The target is eL31, an archaeal protein of the large ribosomal subunit. Its site combines a helical face rich in charged residues, an adjoining strand and a nearby loop.

Target sequence: MSQHSPRVHVIPLGDAWKASRLRRTDAAVRLVKEYAMRHGKASVVKISPKVNEILWANSRQSPPRRIRVVLEKEDEDTVVVRLENEASAEEKE

The binder is a nanobody, and both chains are numbered sequentially.

Starting design: QVQLQESGGGLVQAGESLRLSCAASGGLSSDGSEGWFRQAPGKEREFVASIGIRNGYTYAMDFVKGRFTISRDNSKNTLYLQMNSLKPEDTAVYYCAAVQPTYTPEFVIYRWYWGQGTQVTVSS

Structure prediction before any mutation:
């Protein structure tokens, strides 16, 4: 993995909108963790709070139709899901 | 530690039904979910259906909608997949899976647990 340009994944969440209004955001979260498990080849998926904030930002049952994340392998069986700009945001605190 | 054991697989004819069971030992958090995956020979493992443990909400892929029903008996800590109108294309090893969250200040951590799989073979 290049240290200059972390790979951004765009996770399609459109299938979450097939769920009922009250369940759409839960379905979106499922799509994110399944995507990360499959593409990160890991049985442990760590999701940053910032990713969850985006998924739940519109608590009116309107999750985004896609989300831009970075997948970082922490070890052979663990992947971390962060927003593409999350590391620079954490540094400013 | 969570352990999952599938049962109920076997050989059936096209159009018949089969019910898979998955017994969980160890504690499952009600904040987690359970589901079924399958893997046909030469293919990647694919998601079939899932259910939330506390809320009972289900989701199933389009290729099984109307034919497969996922359910859970919380008192027995057992997950089911009722498979109706089986087709030869449904031939696969079916895996039970559980996803368990841990909440920390830094992350929500999801851990996947898998059963060993049960073979379903549908002959034409």
């Amino acid at each position: 993995m290049s240290q200059h340009s972390p790979r951004v994944h765009v996770i399609p969440l459109g299938d979450a909108w097939k769920a009922s209004r009250l369940r759409r955001t839960d379905a979106a979260v499922r799509l994110v963790k399944e995507y990360a498990m499959r593409h990160g080849k890991a049985s442990v998926v760590k999701i940053s709070p910032k990713v969850n904030e985006i998924l739940w930002a519109n608590s009116r049952q309107s999750p985004p139709r896609r989300i831009r994340v970075v997948l970082e392998k922490e070890d052979e069986d663990t992947v971390v899901v962060r927003l593409e700009n999350e590391a620079s945001a954490e540094e400013k605190e | 530690q969570v352990q999952l054991q599938e049962s109920g697989g076997g050989l059936v004819q096209a159009g018949e039904s089969l019910r898979l069971s998955c017994a969980a030992s160890g504690g499952l958090s009600s904040d987690g979910s359970e589901g079924w995956f399958r893997q046909a020979p030469g293919k990647e493992r694919e998601f079939v259906a899932s259910i939330g443990i506390r809320n009972g909400y289900t989701y199933a892929m389009d290729f099984v909608k109307g034919r497969f029903t996922i359910s859970r008996d919380n008192s027995k800590n057992t997950l089911y997949l009722q498979m109706n109108s089986l087709k030869p294309e449904d031939t696969a090893v079916y895996y039970c899976a559980a996803v368990q969250p841990t909440y920390t200040p830094e992350f929500v951590i999801y851990r996947w647990y898998w059963g060993q799989g049960t073979q379903v073979t549908v002959s034409s």

At the start, binder CDR3 residues 107 to 112 run along target residues 43 to 48, making backbone hydrogen bonds. CDR2 touches target R23 and R30, while the framework meets target K18, R30, E34 and M37. All structures and outcomes here come from computation, and no affinity has been measured.

The first design carries S33K in CDR1, and predicted affinity falls sharply. Binder S33 has no steady target contact, and with lysine there the complex cannot be placed with confidence. A long cation may be unwelcome near this largely basic surface, though the contacts do not establish a cause.

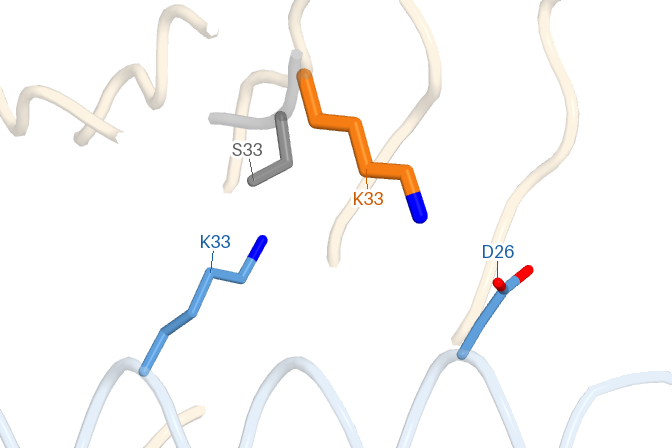
Binder edit S33K near target D26 and K33, with the old side chain gray, the new one orange and target residues blue. Each close-up shows one of several predicted models, with close polar atoms joined by dashes; the discussion ignores those that don't recur across predictions.

Y110I, in CDR3, is predicted to destabilize the complex greatly. The tyrosine packs against target K33 and I47, and its backbone hydrogen-bonds to target V45. Isoleucine yields no reliable binding mode, suggesting that a shorter hydrophobic group cannot replace the ring between helix and strand.

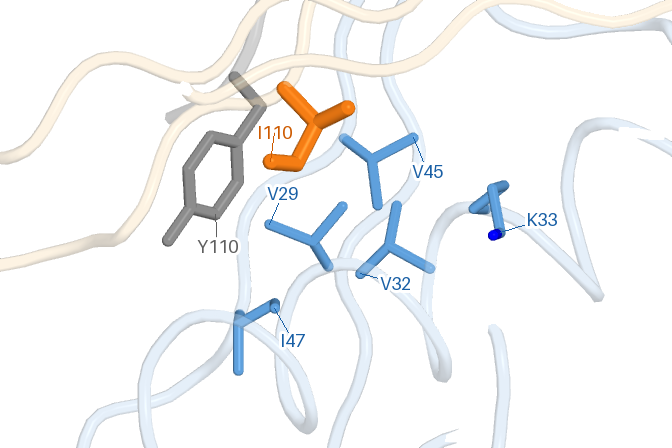
Y110I with target K33, V45 and I47.

With Y57L in CDR2, predicted affinity holds about steady. Leucine rests against target R23 as tyrosine does, and binder T58 gains a backbone hydrogen bond to that arginine. The aromatic ring appears dispensable.

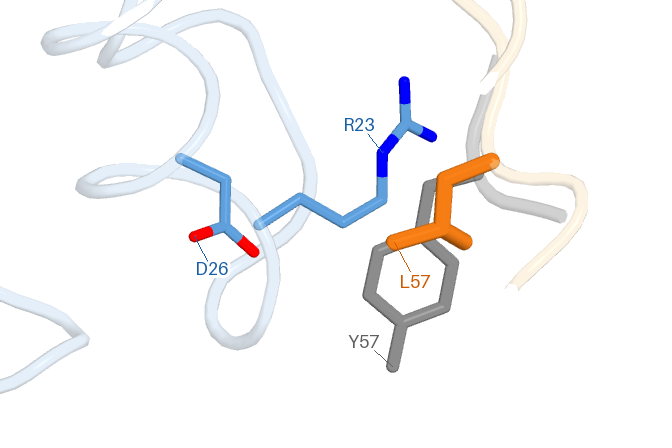
Y57L beside target R23 and D26.

P105N, in CDR3, leaves predicted affinity essentially unchanged. The proline only grazes target P49 and asparagine makes no lasting contact, so there seems little to lose here.

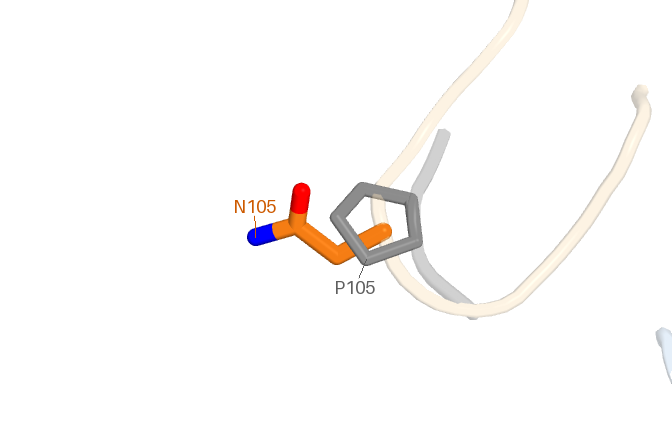
P105N, with no target residue close enough to be drawn.

Y57D makes little difference to predicted affinity. Aspartate keeps the contact with target R23 and adds a salt bridge to it. Exposed charge pairs often barely repay the cost of shedding water, which may apply here.

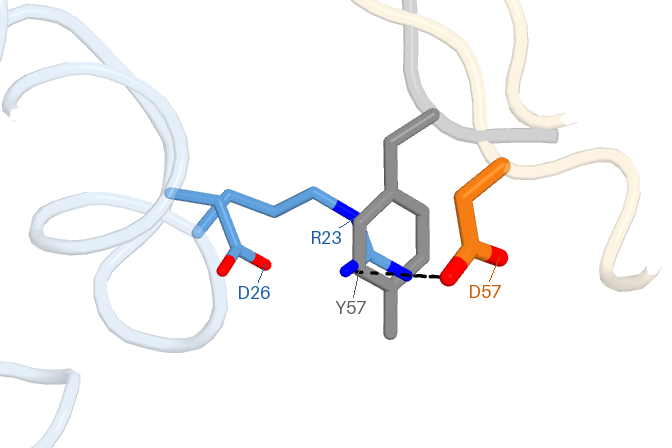
Y57D beside target R23 and D26.

For W112E in CDR3, predicted affinity decreases steeply. The tryptophan lies against target K33, E34, M37 and S43, with a backbone hydrogen bond to S43. The glutamate version has no dependable placement, plausibly because it removes a broad packing surface and brings negative charge near target E34.

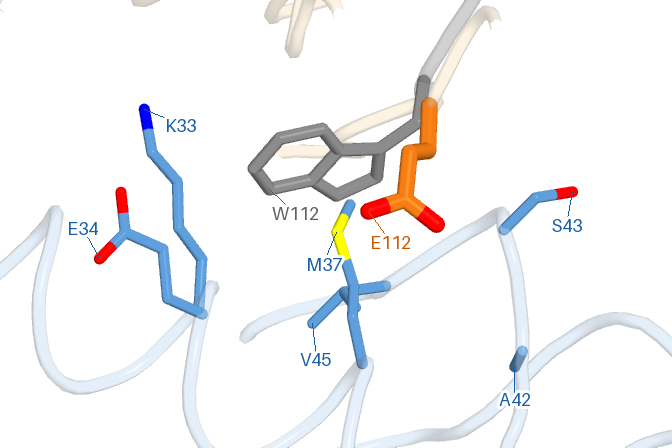
W112E with target K33, E34, M37 and S43.

Y57I has no appreciable effect on predicted affinity. Isoleucine also leans on target R23, so this loop contact seems to tolerate a branched side chain as readily as a ring.

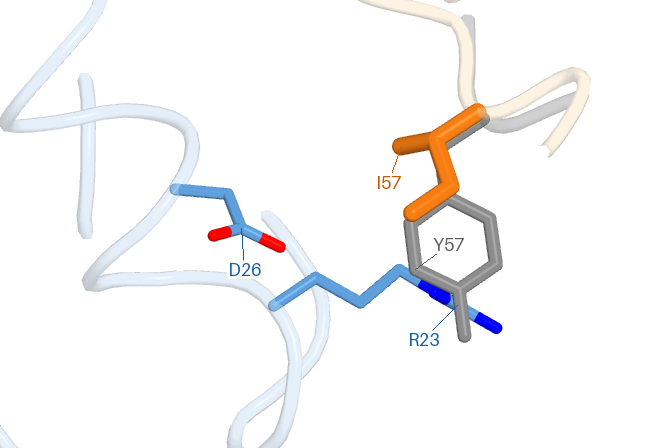
Y57I beside target R23 and D26.

Y110E brings a large fall in predicted affinity. The tyrosine's packing on target K33 and I47 gives way to an uncertain complex, even though glutamate could in principle pair with the lysine. Together with the isoleucine result, this points to a need for the ring's size and shape.

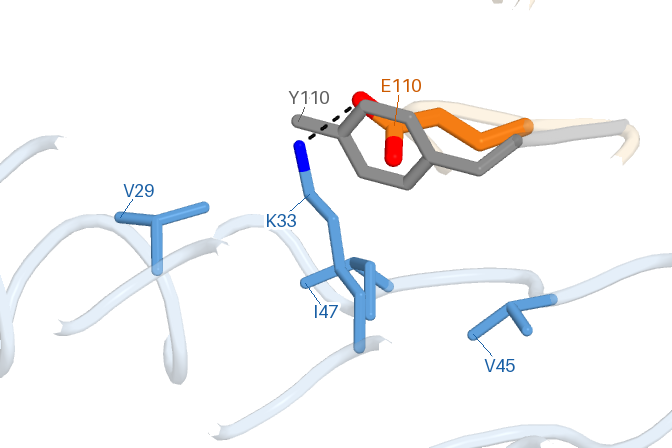
Y110E with target V29, K33, V45 and I47.

After N55H in CDR2, predicted affinity stays much the same. Histidine reaches target R23, whereas asparagine has no steady partner, but binder F47 loses its packing on target R30. The gain and loss may offset each other.

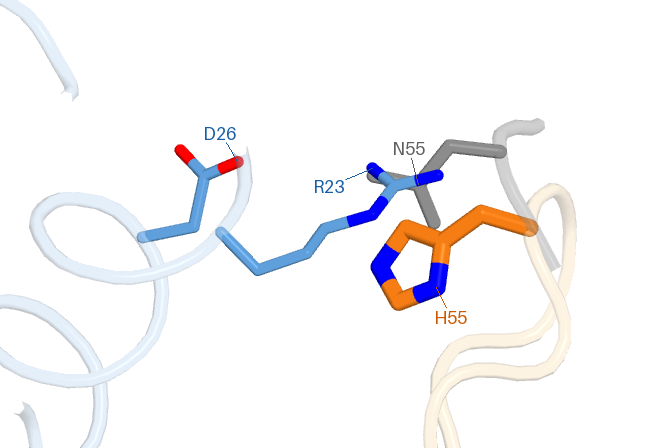
N55H near target R23 and D26.

R111S, in CDR3, is predicted to destabilize the complex severely. The arginine packs on target V44, and serine leaves the binding mode unresolved. Arginine's long hydrocarbon stem probably covers the valine in a way that serine cannot.

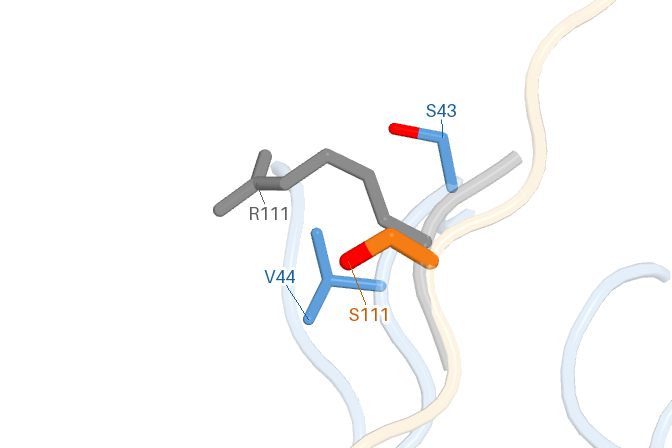
R111S next to target S43 and V44.

Predicted affinity decreases greatly with F107L in CDR3. The phenylalanine nestles among target K46, I47, S48, V80 and R82, and no trustworthy complex emerges with leucine. This patch seems to need a broad, flat ring as well as hydrophobicity.

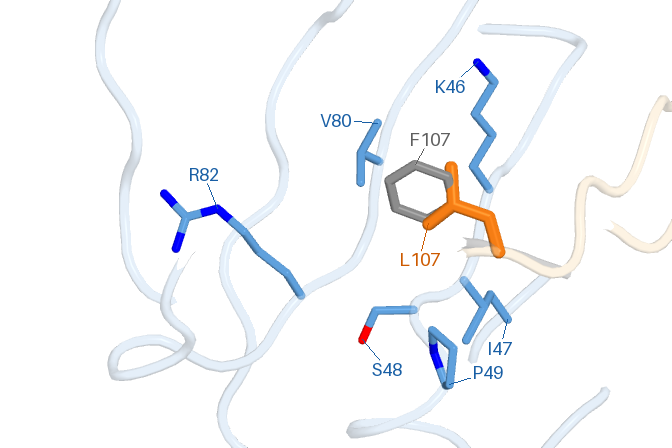
F107L among target K46, I47, S48, V80 and R82.

I109L, also in CDR3, makes predicted affinity fall a long way. Isoleucine packs on target K46, while the leucine design cannot be positioned reliably. That contact alone does not explain so large an effect from an isomer, but isoleucine's beta branching may help keep the backbone extended for strand pairing.

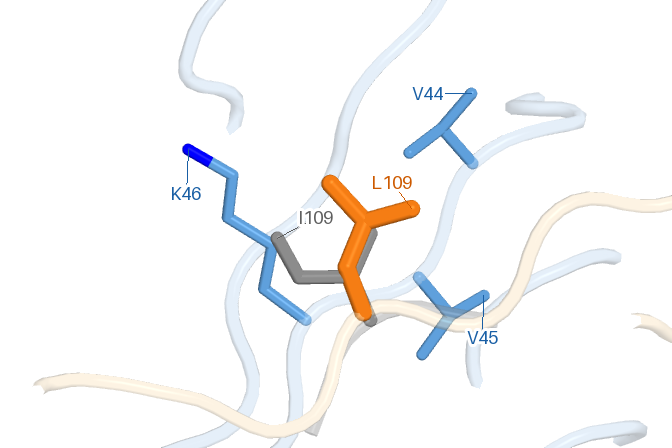
I109L along target V44, V45 and K46.

The next design changes the starting sequence by V108I in CDR3, and predicted affinity rises. Isoleucine keeps valine's backbone hydrogen bond to target I47 and adds packing on target N52. The extra carbon apparently extends the side chain's reach while preserving its beta branch. This design becomes the current lead.

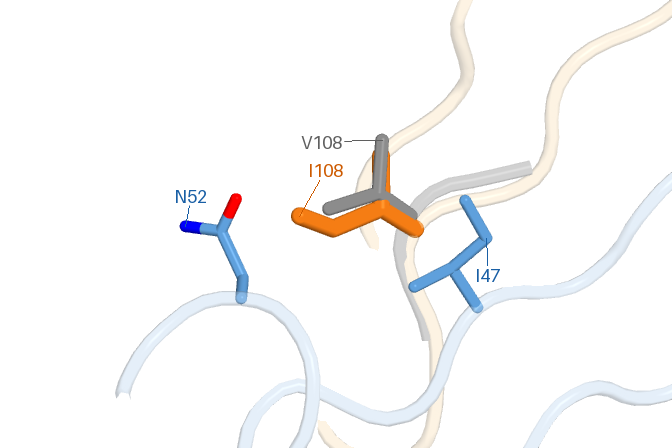
V108I with target I47 and N52.

F107L, now on the lead carrying I108, again causes a steep fall in predicted affinity. With the ring gone from the patch around target K46, V80 and R82, the arrangement of the complex is once more uncertain. The added packing next door evidently cannot compensate.

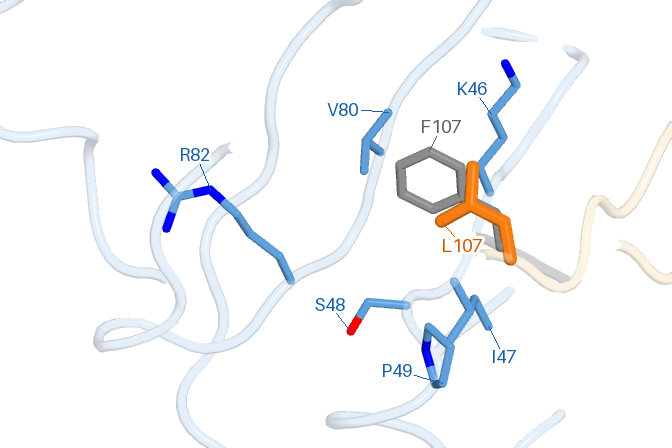
F107L among target K46, I47, S48, V80 and R82.

W112Y is predicted to stabilize the complex. Tyrosine retains the packing on target M37 and S43 and the backbone hydrogen bond to S43, while giving up tryptophan's contacts with target K33 and E34. The lost contacts do not account for a gain, but a smaller ring may sit more comfortably while still offering the surface that glutamate lacks. The current lead now carries V108I and W112Y.

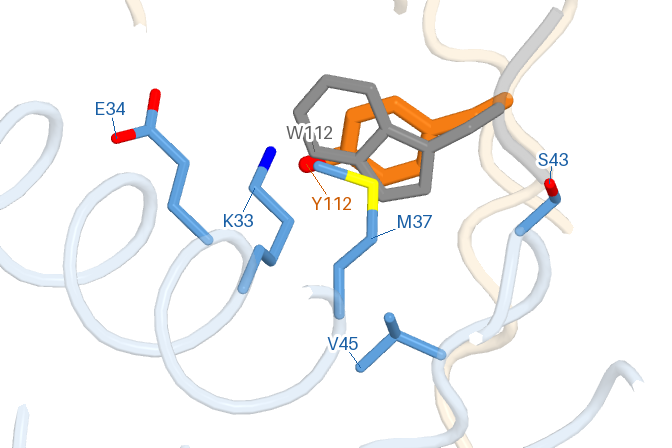
W112Y with target K33, E34, M37 and S43.

With Y59D in CDR2, predicted affinity increases. In the current lead, tyrosine packs on target A19 and R30. Aspartate trades this for a salt bridge to R30, and binder F37 gains packing on target E34. Charge pairing likely suits this helical arginine, although the framework contact may contribute. Y59D joins the current lead.

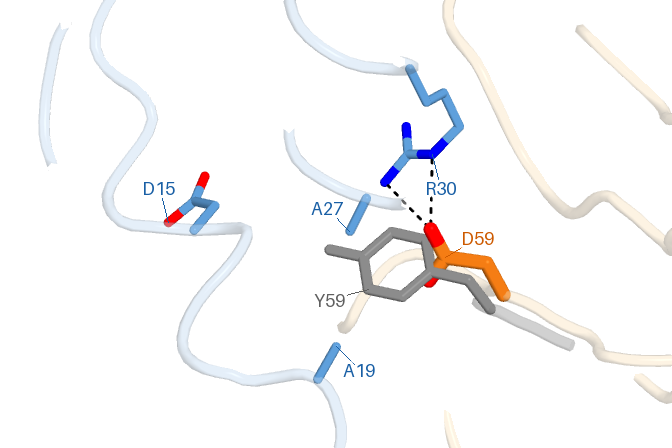
Y59D near target A19, A27 and R30.

Y112W restores the original tryptophan, and predicted affinity falls. The larger ring keeps the contacts with target M37 and S43 and adds one with E34, but binder E44 loses its packing on target R38. Tryptophan's bulk may shift the neighboring framework, and the current lead keeps tyrosine.

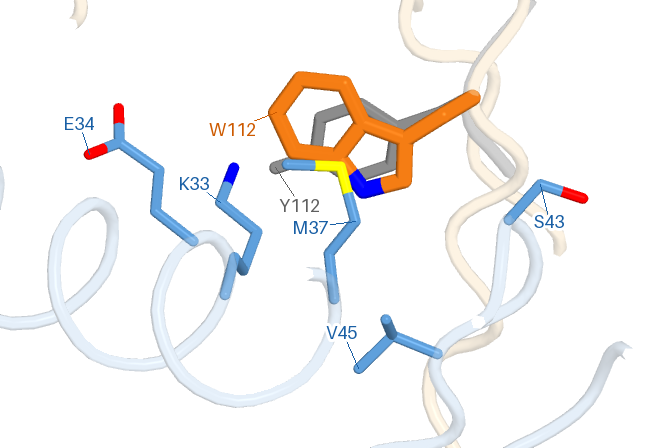
Y112W with target K33, E34, M37 and S43.

Y57R leaves predicted affinity about level with the current lead. Tyrosine's packing on target R23 is replaced by a positive charge close to target R23 and R60. Even this apparent repulsion has little effect, consistent with an exposed, forgiving position, and the edit is not carried forward.

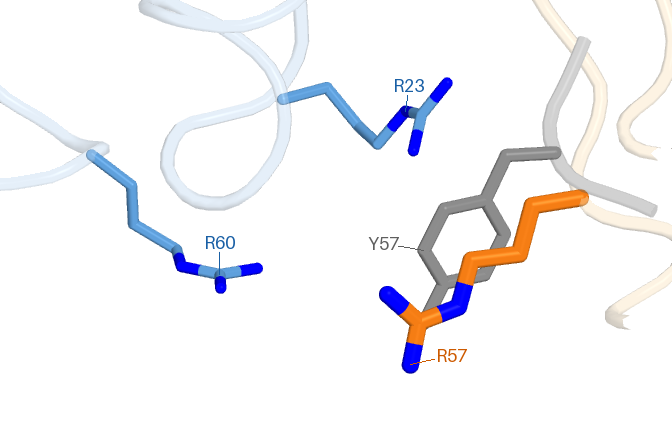
Y57R near target R23 and R60.

The best design overall combines Y59D, V108I and W112Y. Its predicted affinity is far higher than that of the start, and its modelled interface is of moderate confidence.

Final design: QVQLQESGGGLVQAGESLRLSCAASGGLSSDGSEGWFRQAPGKEREFVASIGIRNGYTDAMDFVKGRFTISRDNSKNTLYLQMNSLKPEDTAVYYCAAVQPTYTPEFIIYRYYWGQGTQVTVSS

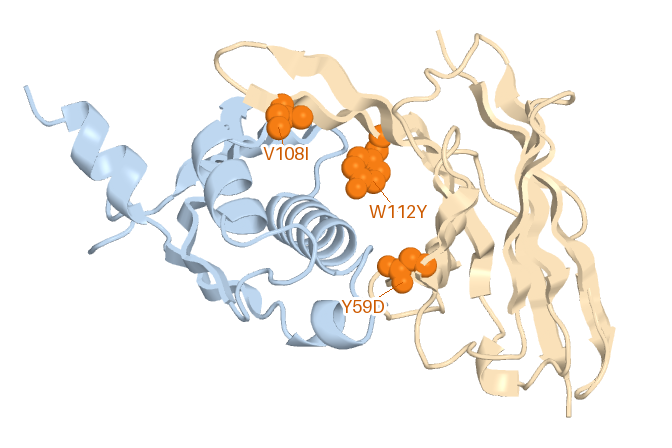
The whole final complex, with the target pale blue, the binder pale orange and the side chains that differ from the start as orange spheres.

For this target, the predictions favor an extended CDR3 whose backbone pairs with target S43, V45 and I47. Along the binder, they favor phenylalanine at 107 against target V80, R82 and the strand, isoleucine at 108 reaching target N52, and isoleucine at 109 over target K46. They also favor tyrosine at 110 between target K33 and I47, a long side chain such as arginine at 111 over target V44, and tyrosine ahead of tryptophan at 112 against target M37.

Beyond CDR3, the preferred residue at binder 59 is aspartate, paired with target R30. Binder D62 and E44 form modelled salt bridges with target K18 and R38, and binder F37, F47 and W114 pack on the helix, though none of these is tested by an edit. Binder 57 accepts varied chemistry without predicted gain, and the single edits at 55 and 105 are also neutral. The changes to avoid, as computed, are aliphatic replacements for the rings at binder 107 and 110, glutamate at 110 or 112, leucine at 109, serine at 111 and lysine at 33.